# Nanobody variants against zinc finger MYND domain-containing protein 12

Target, from Neognathae: GQAQGKGDVDHQKADWVSIHQRICQLLIPIRTSPPFHLTEEESRHSTEQLEKRQKYIIDLAHRTAQEFILGGKHKEALPAALHALRFSAEVYGSDSVQLVPAYLLLAEASTGVGHLLEASKYLSQAQWIVLRTPDCSVAIQYKLHRSLGLLYAAEGNFEQALYHLAND

Starting nanobody, numbered sequentially: QVQLQESGGGLVQAGGSLRLSCAASGSLSNLIHMDWDRQAPGKQRELVATISGDGGTSYADSVKGRFTISRDNAKNTVYLQMNSLKPEDTAVYYCNAIIRGPGILLKGYWGQGTQVTVSS

A model of the two together, with the target as the first chain:
């Protein structure tokens, strides 16, 4: 195949292992934060660099999960989507609207592997956050409605699925 | 349509007590959670206490042991008993309800808030 050569299992393992290792390498500085007393300026700079690395990890995990979902590899998307959720919670807090994209990735991947109850639980969390965020962006609300439509379609509820997908 | 109205706020000395009420107009037959949140001047709104539809409760660490959330289903009302009040508890307190809508949809409602001021 185009992305597959001899040793297809090794190439698939290398892709997942490489992504996992890249995430792990980006985590090393976070876990080994210096124990030394720093000046206020050095401490602020170190915190800013850590936060930038965490946001990069979130973006990487999000893009990785999206690529797996687009390729129909829903099971492989779940670890990446879970990483996106965990790091988003660490950076933004567990009740932040910034967690919604990760919940939506988890819901879509879960729907794709046939775990509809788990997908419903992720969508319930996303809805809860949005409903508790009065100034939630239209973009996030649109993505939530799209995800609800996809779950309805997977459950065979096509009238509800078409409503949510057409009306957003 | 559900409307929430908070009451029971006011000025109280440190160490004192207040009881907040959140009365709902409209149906709460499919209630998932009712919550109390608070917002101090210049701060973000924070969750203080939660009561689920099955009666389970949870609290922010800063209020555990001092605040108690309870619900009277017959009166469609949720209460927040606040004891041993501290100046740090000064905030506007908001009531929130989340209920099940059709299918997997949720609906959420907020009250207008009630001021609690704790003087030293």
């Amino acid at each position: 195949g185009q992305a597959q050569g001899k040793g297809d299992v090794d190439h698939q393992k290398a892709d997942w292992v490489s992504i996992h290792q890249r995430i792990c390498q980006l985590l090393i500085p976070i876990r080994t934060s210096p124990p030394f007393h720093l000046t206020e300026e050095e401490s602020r700079h170190s915190t800013e660099q850590l936060e930038k690395r965490q946001k990069y990890i979130i973006d990487l995990a999000h893009r990785t999960a999206q690529e797996f979902i687009l390729g129909g590899k829903h099971k492989e998307a779940l670890p990446a989507a879970l990483h996106a959720l965990r790091f988003s919670a660490e950076v933004y807090g567990s009740d932040s609207v910034q967690l919604v994209p990760a919940y939506l990735l988890l819901a879509e991947a879960s729907t794709g592997v046939g775990h509809l109850l788990e997908a419903s639980k992720y969508l319930s969390q996303a809805q809860w956050i949005v409903l508790r965020t009065p100034d939630c962006s239209v973009a996030i609300q649109y993505k939530l409605h799209r995800s609800l439509g996809l779950l309805y379609a997977a459950e065979g509820n096509f009238e509800q699925a078409l409503y949510h997908l057409a009306n957003d | 349509q559900v409307q929430l109205q908070e009451s029971g706020g006011g000025l109280v000395q440190a160490g004192g007590s207040l009881r907040l009420s959140c009365a709902a107009s409209g149906s709460l037959s499919n209630l998932i959670h009712m919550d109390w949140d608070r917002q101090a001047p210049g701060k973000q709104r924070e969750l203080v206490a939660t009561i689920s539809g099955d009666g389970g409760t949870s609290y922010a660490d800063s209020v555990k042991g001092r605040f108690t959330i309870s619900r009277d289903n017959a009166k469609n009302t949720v209460y927040l008993q606040m004891n041993s009040l501290k100046p740090e508890d000064t905030a506007v307190y908001y009531c929130n309800a989340i209920i099940r809508g059709p299918g997997i949809l949720l609906k959420g409602y907020w009250g207008q808030g009630t001021q609690v001021t704790v003087s030293s």

All structures and binding effects were computed predictions, not measurements.

## H33W, D35W and I104V

In the binder's CDR1, H33 grazed target W128 and D35 formed a salt bridge with target R132. In CDR3, I104 packed against target L148, L151 and Y152, with a backbone hydrogen bond to Q127. Grafting H33W, D35W and I104V onto the starting baseline greatly loosened its predicted grip. No reliable pose emerged, perhaps because two tryptophans crowded the interface.

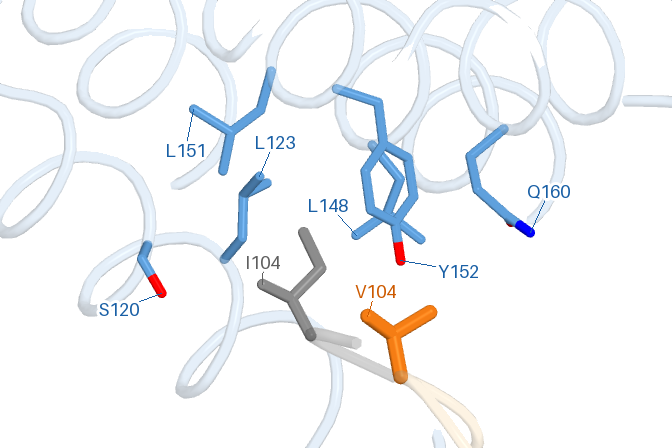
I104V on the baseline's pose near target L148, L151 and Y152, with old side chain gray, new orange and target residues blue. In every panel, a dashed line is a polar contact in that particular model; the discussion ignores those that don't recur across predictions.

## H33S and L105F

Binder H33 lay at the edge of target W128, while L105 in CDR3 rested on target L148 and H164. Predicted affinity following H33S and L105F turned out higher, and this variant became the baseline. S33 hydrogen-bonded to W128 and F105 packed against L148 and Y152, although binder N96 lost its hydrogen bond to target R132. Either mutation could have supplied the gain.

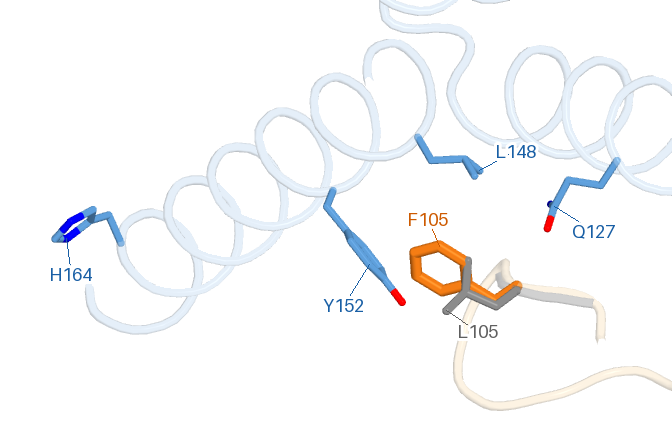
L105F beside target L148, Y152 and H164.

## G108F

G108 in the binder's CDR3 just brushed target L131. With G108F, the binder was predicted to bind far worse. It had no dependable placement, suggesting that the loop could not accommodate a ring here.

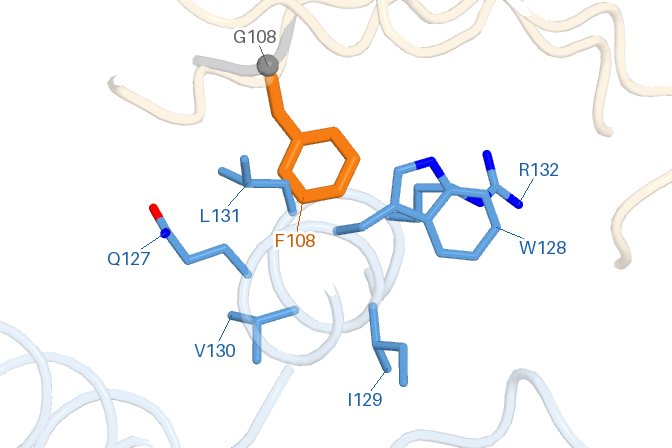
G108F on the baseline's pose near target L131 and R132.

## G108S

The same glycine, marginally touching target L131, was replaced with serine. The G108S substitution reduced predicted affinity. S108 packed on L131 and binder T50 gained a hydrogen bond to target R132, but binder D37 and W110 lost their contacts with that arginine. Both replacements suggested that this position needed glycine's small size or backbone freedom.

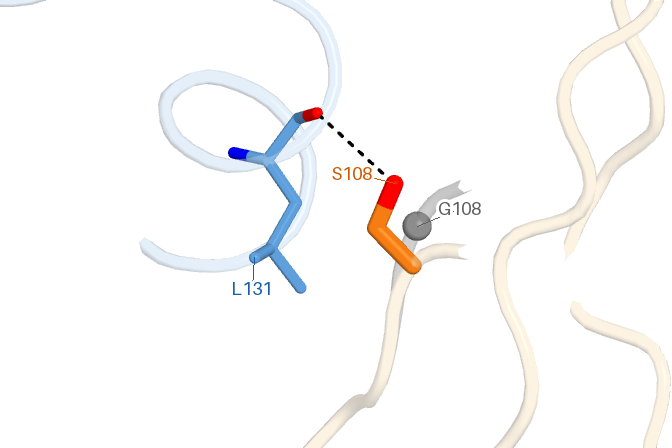
G108S beside target L131.

## D35Q

Binder D35 lay against target R132 in a salt bridge. D35Q appeared beneficial to predicted binding and entered the baseline. Q35 kept the packing and hydrogen-bonded to R132, as did binder T50, while the salt bridge from binder D37 disappeared. Neutral partners may have suited this arginine because burying them costs less than burying carboxylates.

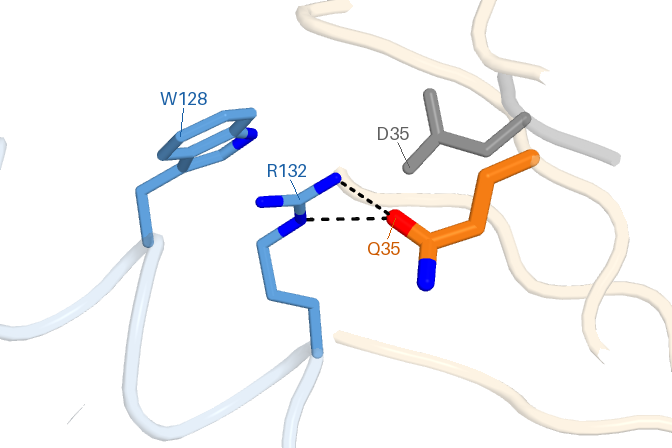
D35Q beside target W128 and R132.

## L106N

L106 in the binder's CDR3 packed against target Q127 and W128, its backbone hydrogen-bonding to Q127. Once L106N was made, the modelled interaction was severely undermined. Asparagine added a hydrogen bond to Q127 but left W128, and binder T50 and W110 lost hydrogen bonds to target R132 and L131, respectively. Nonpolar cover here probably mattered more than another polar contact.

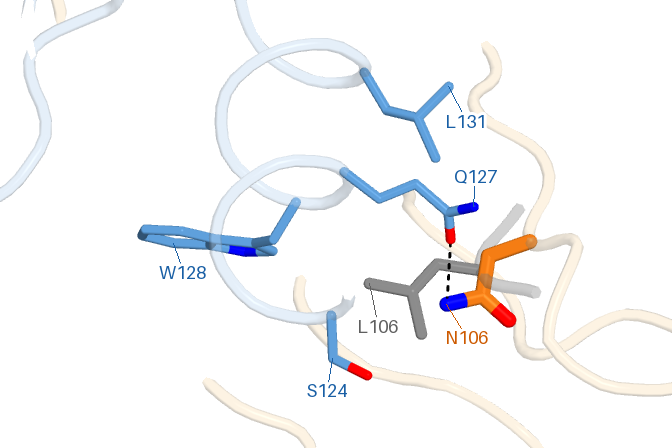
L106N among target S124, Q127, W128 and L131.

## I32T, T50V and P102A

Binder I32 and P102 skimmed target W128 and Y152, respectively, and T50 in CDR2 hydrogen-bonded to target R132. Grafting I32T, T50V and P102A onto the baseline loosened its predicted grip. All three new residues made only glancing contact. Valine's lack of a hydroxyl for R132 was a plausible cause, though it was not isolated.

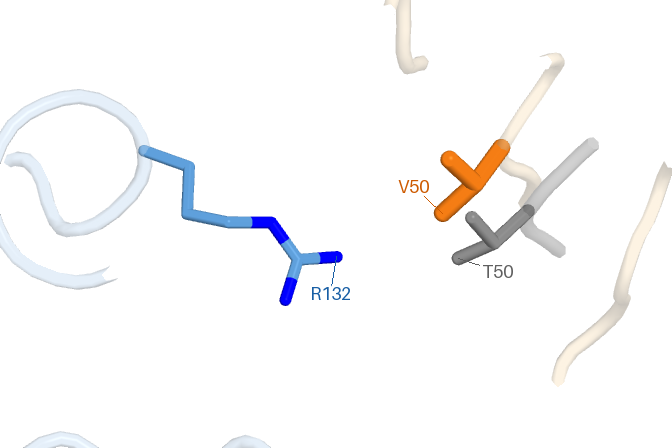
T50V beside target R132.

## I104E and F105W

Binder I104 and F105 shared target L148 and Y152, with I104 also reaching L151 and F105 reaching H164. Predicted affinity following I104E and F105W turned out far lower. The complex could not be modelled with confidence. A charge among the leucines may have been costly, as may the larger ring.

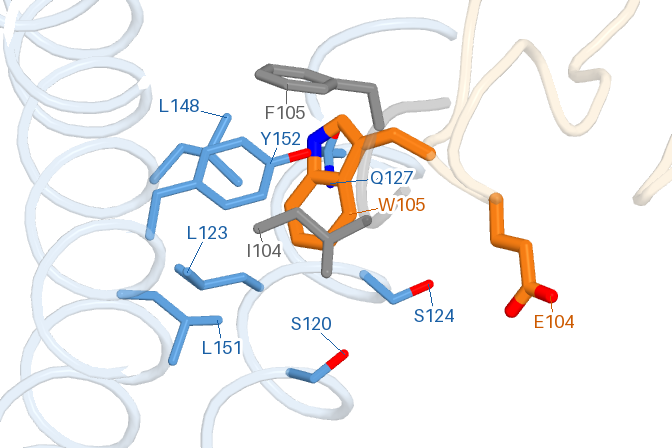
F105W and I104E on the baseline's pose near target L148, L151 and Y152.

## F105Y and L106F

Binder F105 contacted target L148, Y152 and H164, and L106 lay on target Q127 and W128. With F105Y and L106F, the binder was expected to bind about equally well, so the baseline stood. Y105 lost the Y152 packing, while F106 kept leucine's contacts and added target S124. Position 106 seemed to accept a larger hydrophobe, although opposing effects could have cancelled.

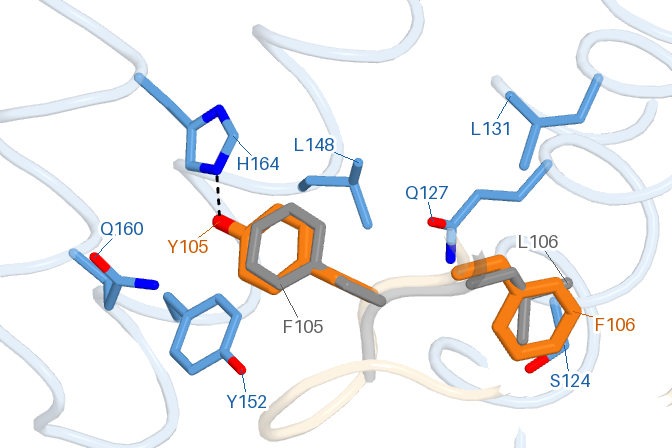
L106F and F105Y near target S124, Q127, L148 and H164.

## F105L, L106V and K107G

Binder F105 and L106 packed around target Y152 and W128, respectively, while K107 hardly reached target L131. The F105L, L106V and K107G substitutions sharply reduced predicted affinity. No credible pose remained. Shortening three consecutive side chains may have removed packing and left CDR3 too flexible.

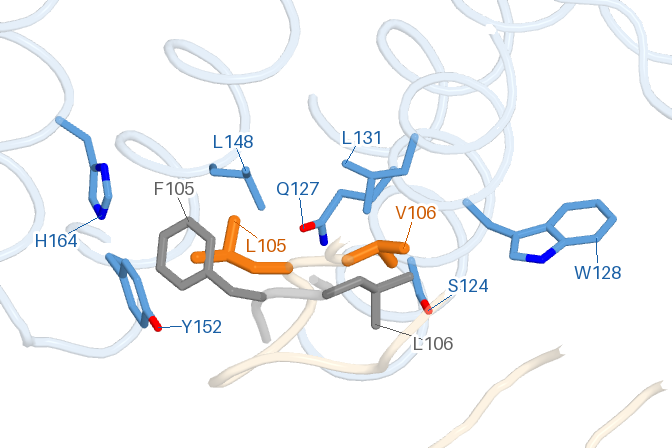
L106V and F105L on the baseline's pose near target Q127, W128 and Y152.

## I98L

I98 in the binder's CDR3 nestled against target W128, L131 and R132. I98L appeared highly detrimental to predicted binding. The variant had no reliable pose. Since leucine and isoleucine are isomers, the site probably depended on shape, with branching next to the backbone fitting the target or steadying the loop.

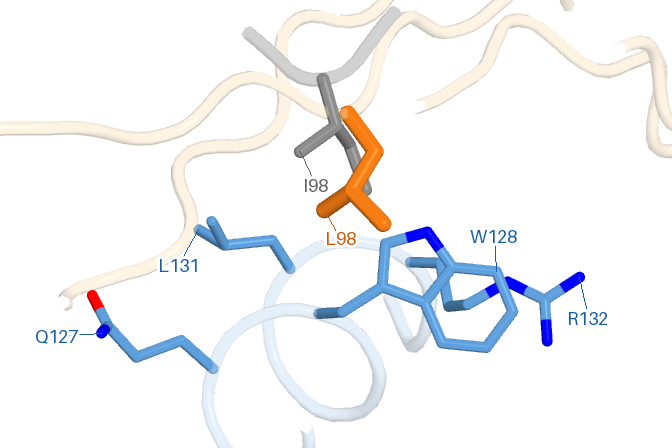
I98L on the baseline's pose near target W128, L131 and R132.

## I104L and F105L

Binder I104 and F105 together covered target L148, L151, Y152 and H164. Once I104L and F105L were made, the predicted interaction was roughly preserved, and the baseline was kept. L104 exchanged L148 for target E155 and added a backbone hydrogen bond to Y152, while L105 packed only on L148. The new contacts may have offset the loss of the ring.

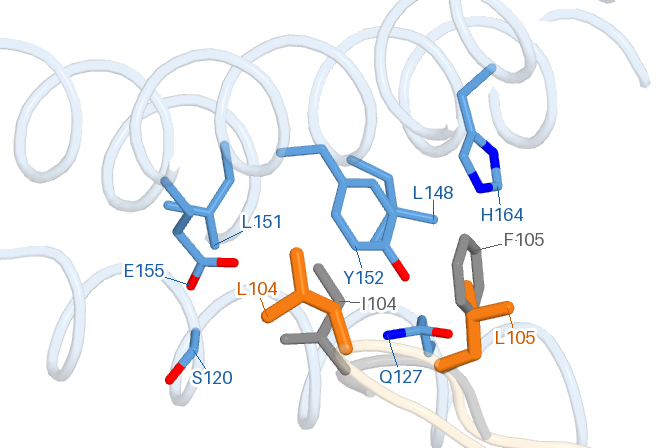
I104L and F105L near target L148, L151, Y152 and E155.

## S33E, Q35D and I104V

Binder S33 and Q35 hydrogen-bonded to target W128 and R132, respectively, and I104 sat on target L148, L151 and Y152. Grafting S33E, Q35D and I104V onto the baseline loosened its predicted grip. E33 both bonded to and packed on W128, and binder D35 and D37 regained salt bridges to R132. However, V104 lost Y152 and binder L106 lost W128. Reversing the earlier D35Q gain probably contributed.

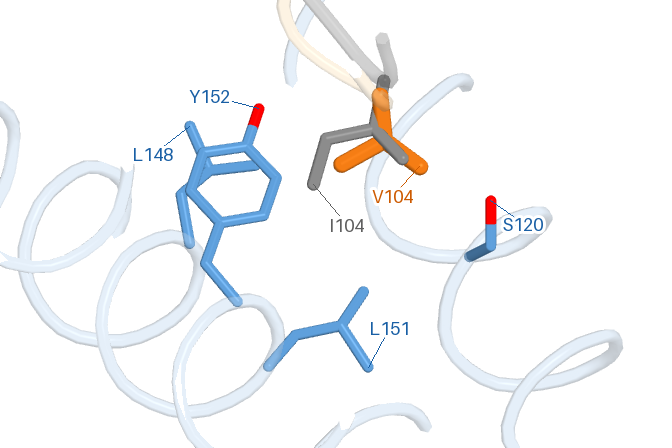
I104V beside target L148, L151 and Y152.

## T50S, I98L and L106G

Binder T50 hydrogen-bonded to target R132, while I98 and L106 both packed on target W128. Predicted affinity following T50S, I98L and L106G turned out much lower. No trustworthy pose was found. I98L had done the same alone, so the other two mutations could not be judged.

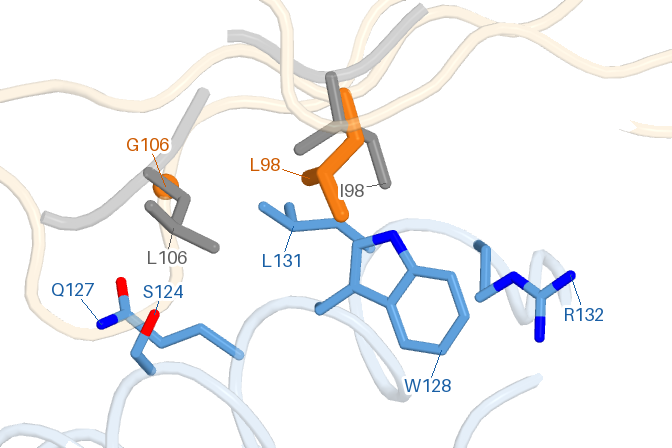
I98L and L106G on the baseline's pose near target Q127, W128 and L131.

## S33R, Q35D and I104L

Binder S33 and Q35 supplied hydrogen bonds to target W128 and R132, and I104 occupied the patch around target L151. With S33R, Q35D and I104L, the binder was predicted to bind far worse. R33 packed on W128 without the hydrogen bond and brought positive charge close to R132. D35 restored its salt bridge, but L104 packed only on L151. Repulsion between the arginines was a likely contributor.

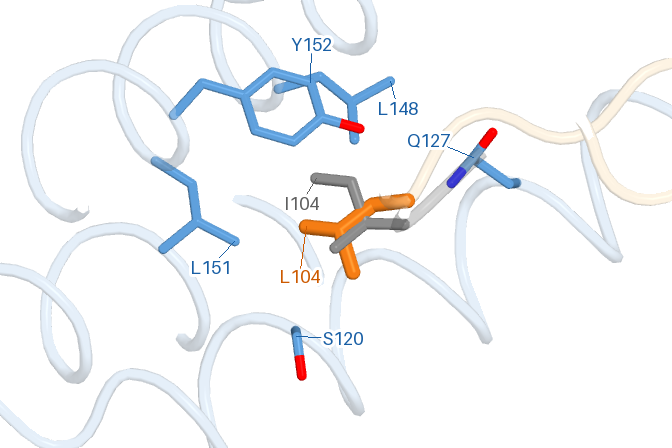
I104L near target L148, L151 and Y152.

## S33T

The hydroxyl-bearing binder residue S33 hydrogen-bonded to target W128. The S33T substitution greatly reduced predicted affinity. T33 scarcely met W128, and binder L106 also lost its packing there, despite new polar contacts elsewhere. The added methyl group may have turned the hydroxyl away from the tryptophan.

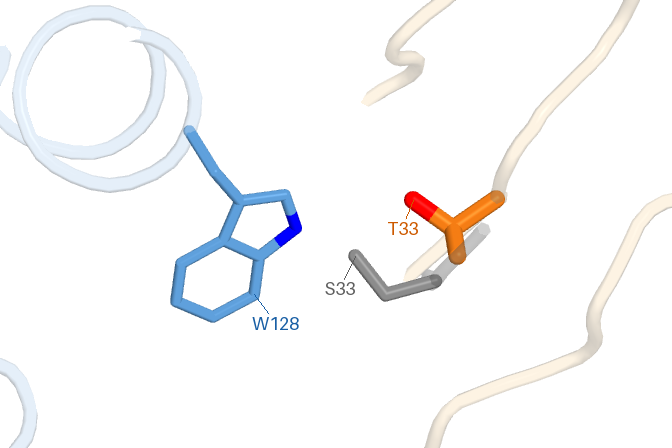
S33T beside target W128.

## S33E, I104V and F105D

Binder S33 bonded to target W128, while I104 and F105 packed across target L148, L151, Y152 and H164. S33E, I104V and F105D together appeared beneficial to predicted binding and formed the new baseline. E33 kept the W128 hydrogen bond and added packing. D105 hydrogen-bonded to target Y152, Q160 and H164, and the backbones of binder P102, V104 and D105 all bonded to Y152.

This polar network plausibly outweighed the lost L148 packing and the lost bond from binder T50 to target R132. S33E and I104V had fared worse alongside Q35D, so their value may have depended on context, and no mutation was tested alone.

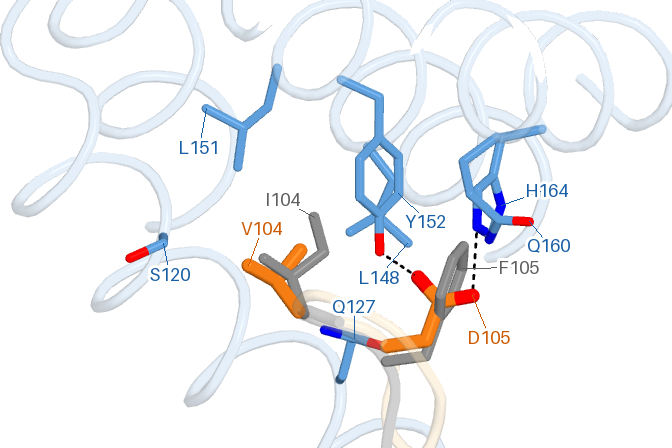
I104V and F105D near target L151, Y152, Q160 and H164.

## D105E

Binder D105 linked target Y152, Q160 and H164 through hydrogen bonds. Once D105E was made, the modelled interaction was undermined. E105 still bonded to Y152 and H164 but lost Q160, and the backbone bonds from binder positions 102, 104 and 105 to Y152 disappeared. With charge unchanged, the extra methylene probably held the loop too far away.

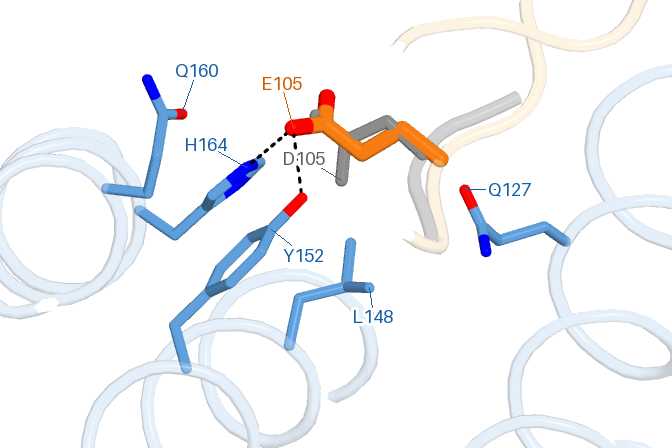
D105E beside target Y152, Q160 and H164.

## The final design

The best design carried H33E, D35Q, I104V and L105D. It had a confidently modelled interface and was predicted to bind far better than the start.

Final sequence: QVQLQESGGGLVQAGGSLRLSCAASGSLSNLIEMQWDRQAPGKQRELVATISGDGGTSYADSVKGRFTISRDNAKNTVYLQMNSLKPEDTAVYYCNAIIRGPGVDLKGYWGQGTQVTVSS

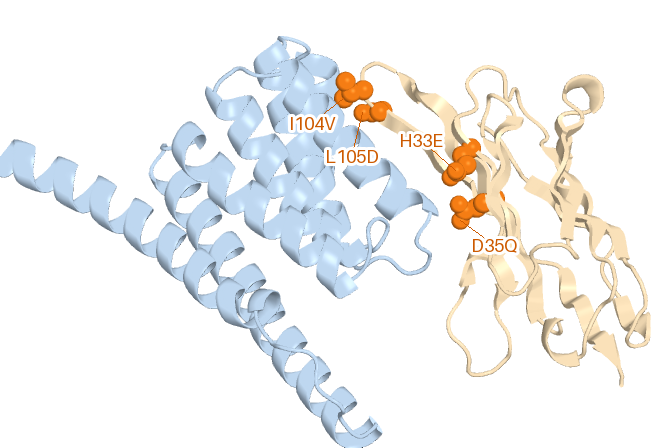
The whole final complex, with target pale blue, binder pale orange and side chains differing from the start as orange spheres.

## What the predictions favored

Around target Q127, W128 and L131, the predictions favored nonpolar packing from isoleucine at binder position 98 and leucine, or possibly phenylalanine, at 106. Glycine was preferred at 108. Position 33 did best with serine or glutamate hydrogen-bonding to W128, and 35 with neutral glutamine facing target R132. Binder N96, R45 and W110 completed this side around target L131 to P134, though they were never varied.

Near target L151 and Y152, the predictions favored an aliphatic residue at binder position 104. Position 105 accepted hydrophobes, but the best combination used a short aspartate to engage target Y152, Q160 and H164. Backbone hydrogen bonds from CDR3 to target Q127 and Y152 accompanied this fit.

The predictions argued against leucine at binder position 98, asparagine at 106, threonine at 33, a side chain at 108 and lengthening D105 to glutamate. Arginine at 33, tryptophans at 33 and 35, and glutamate at 104 were also suspect, although each was seen only in combination.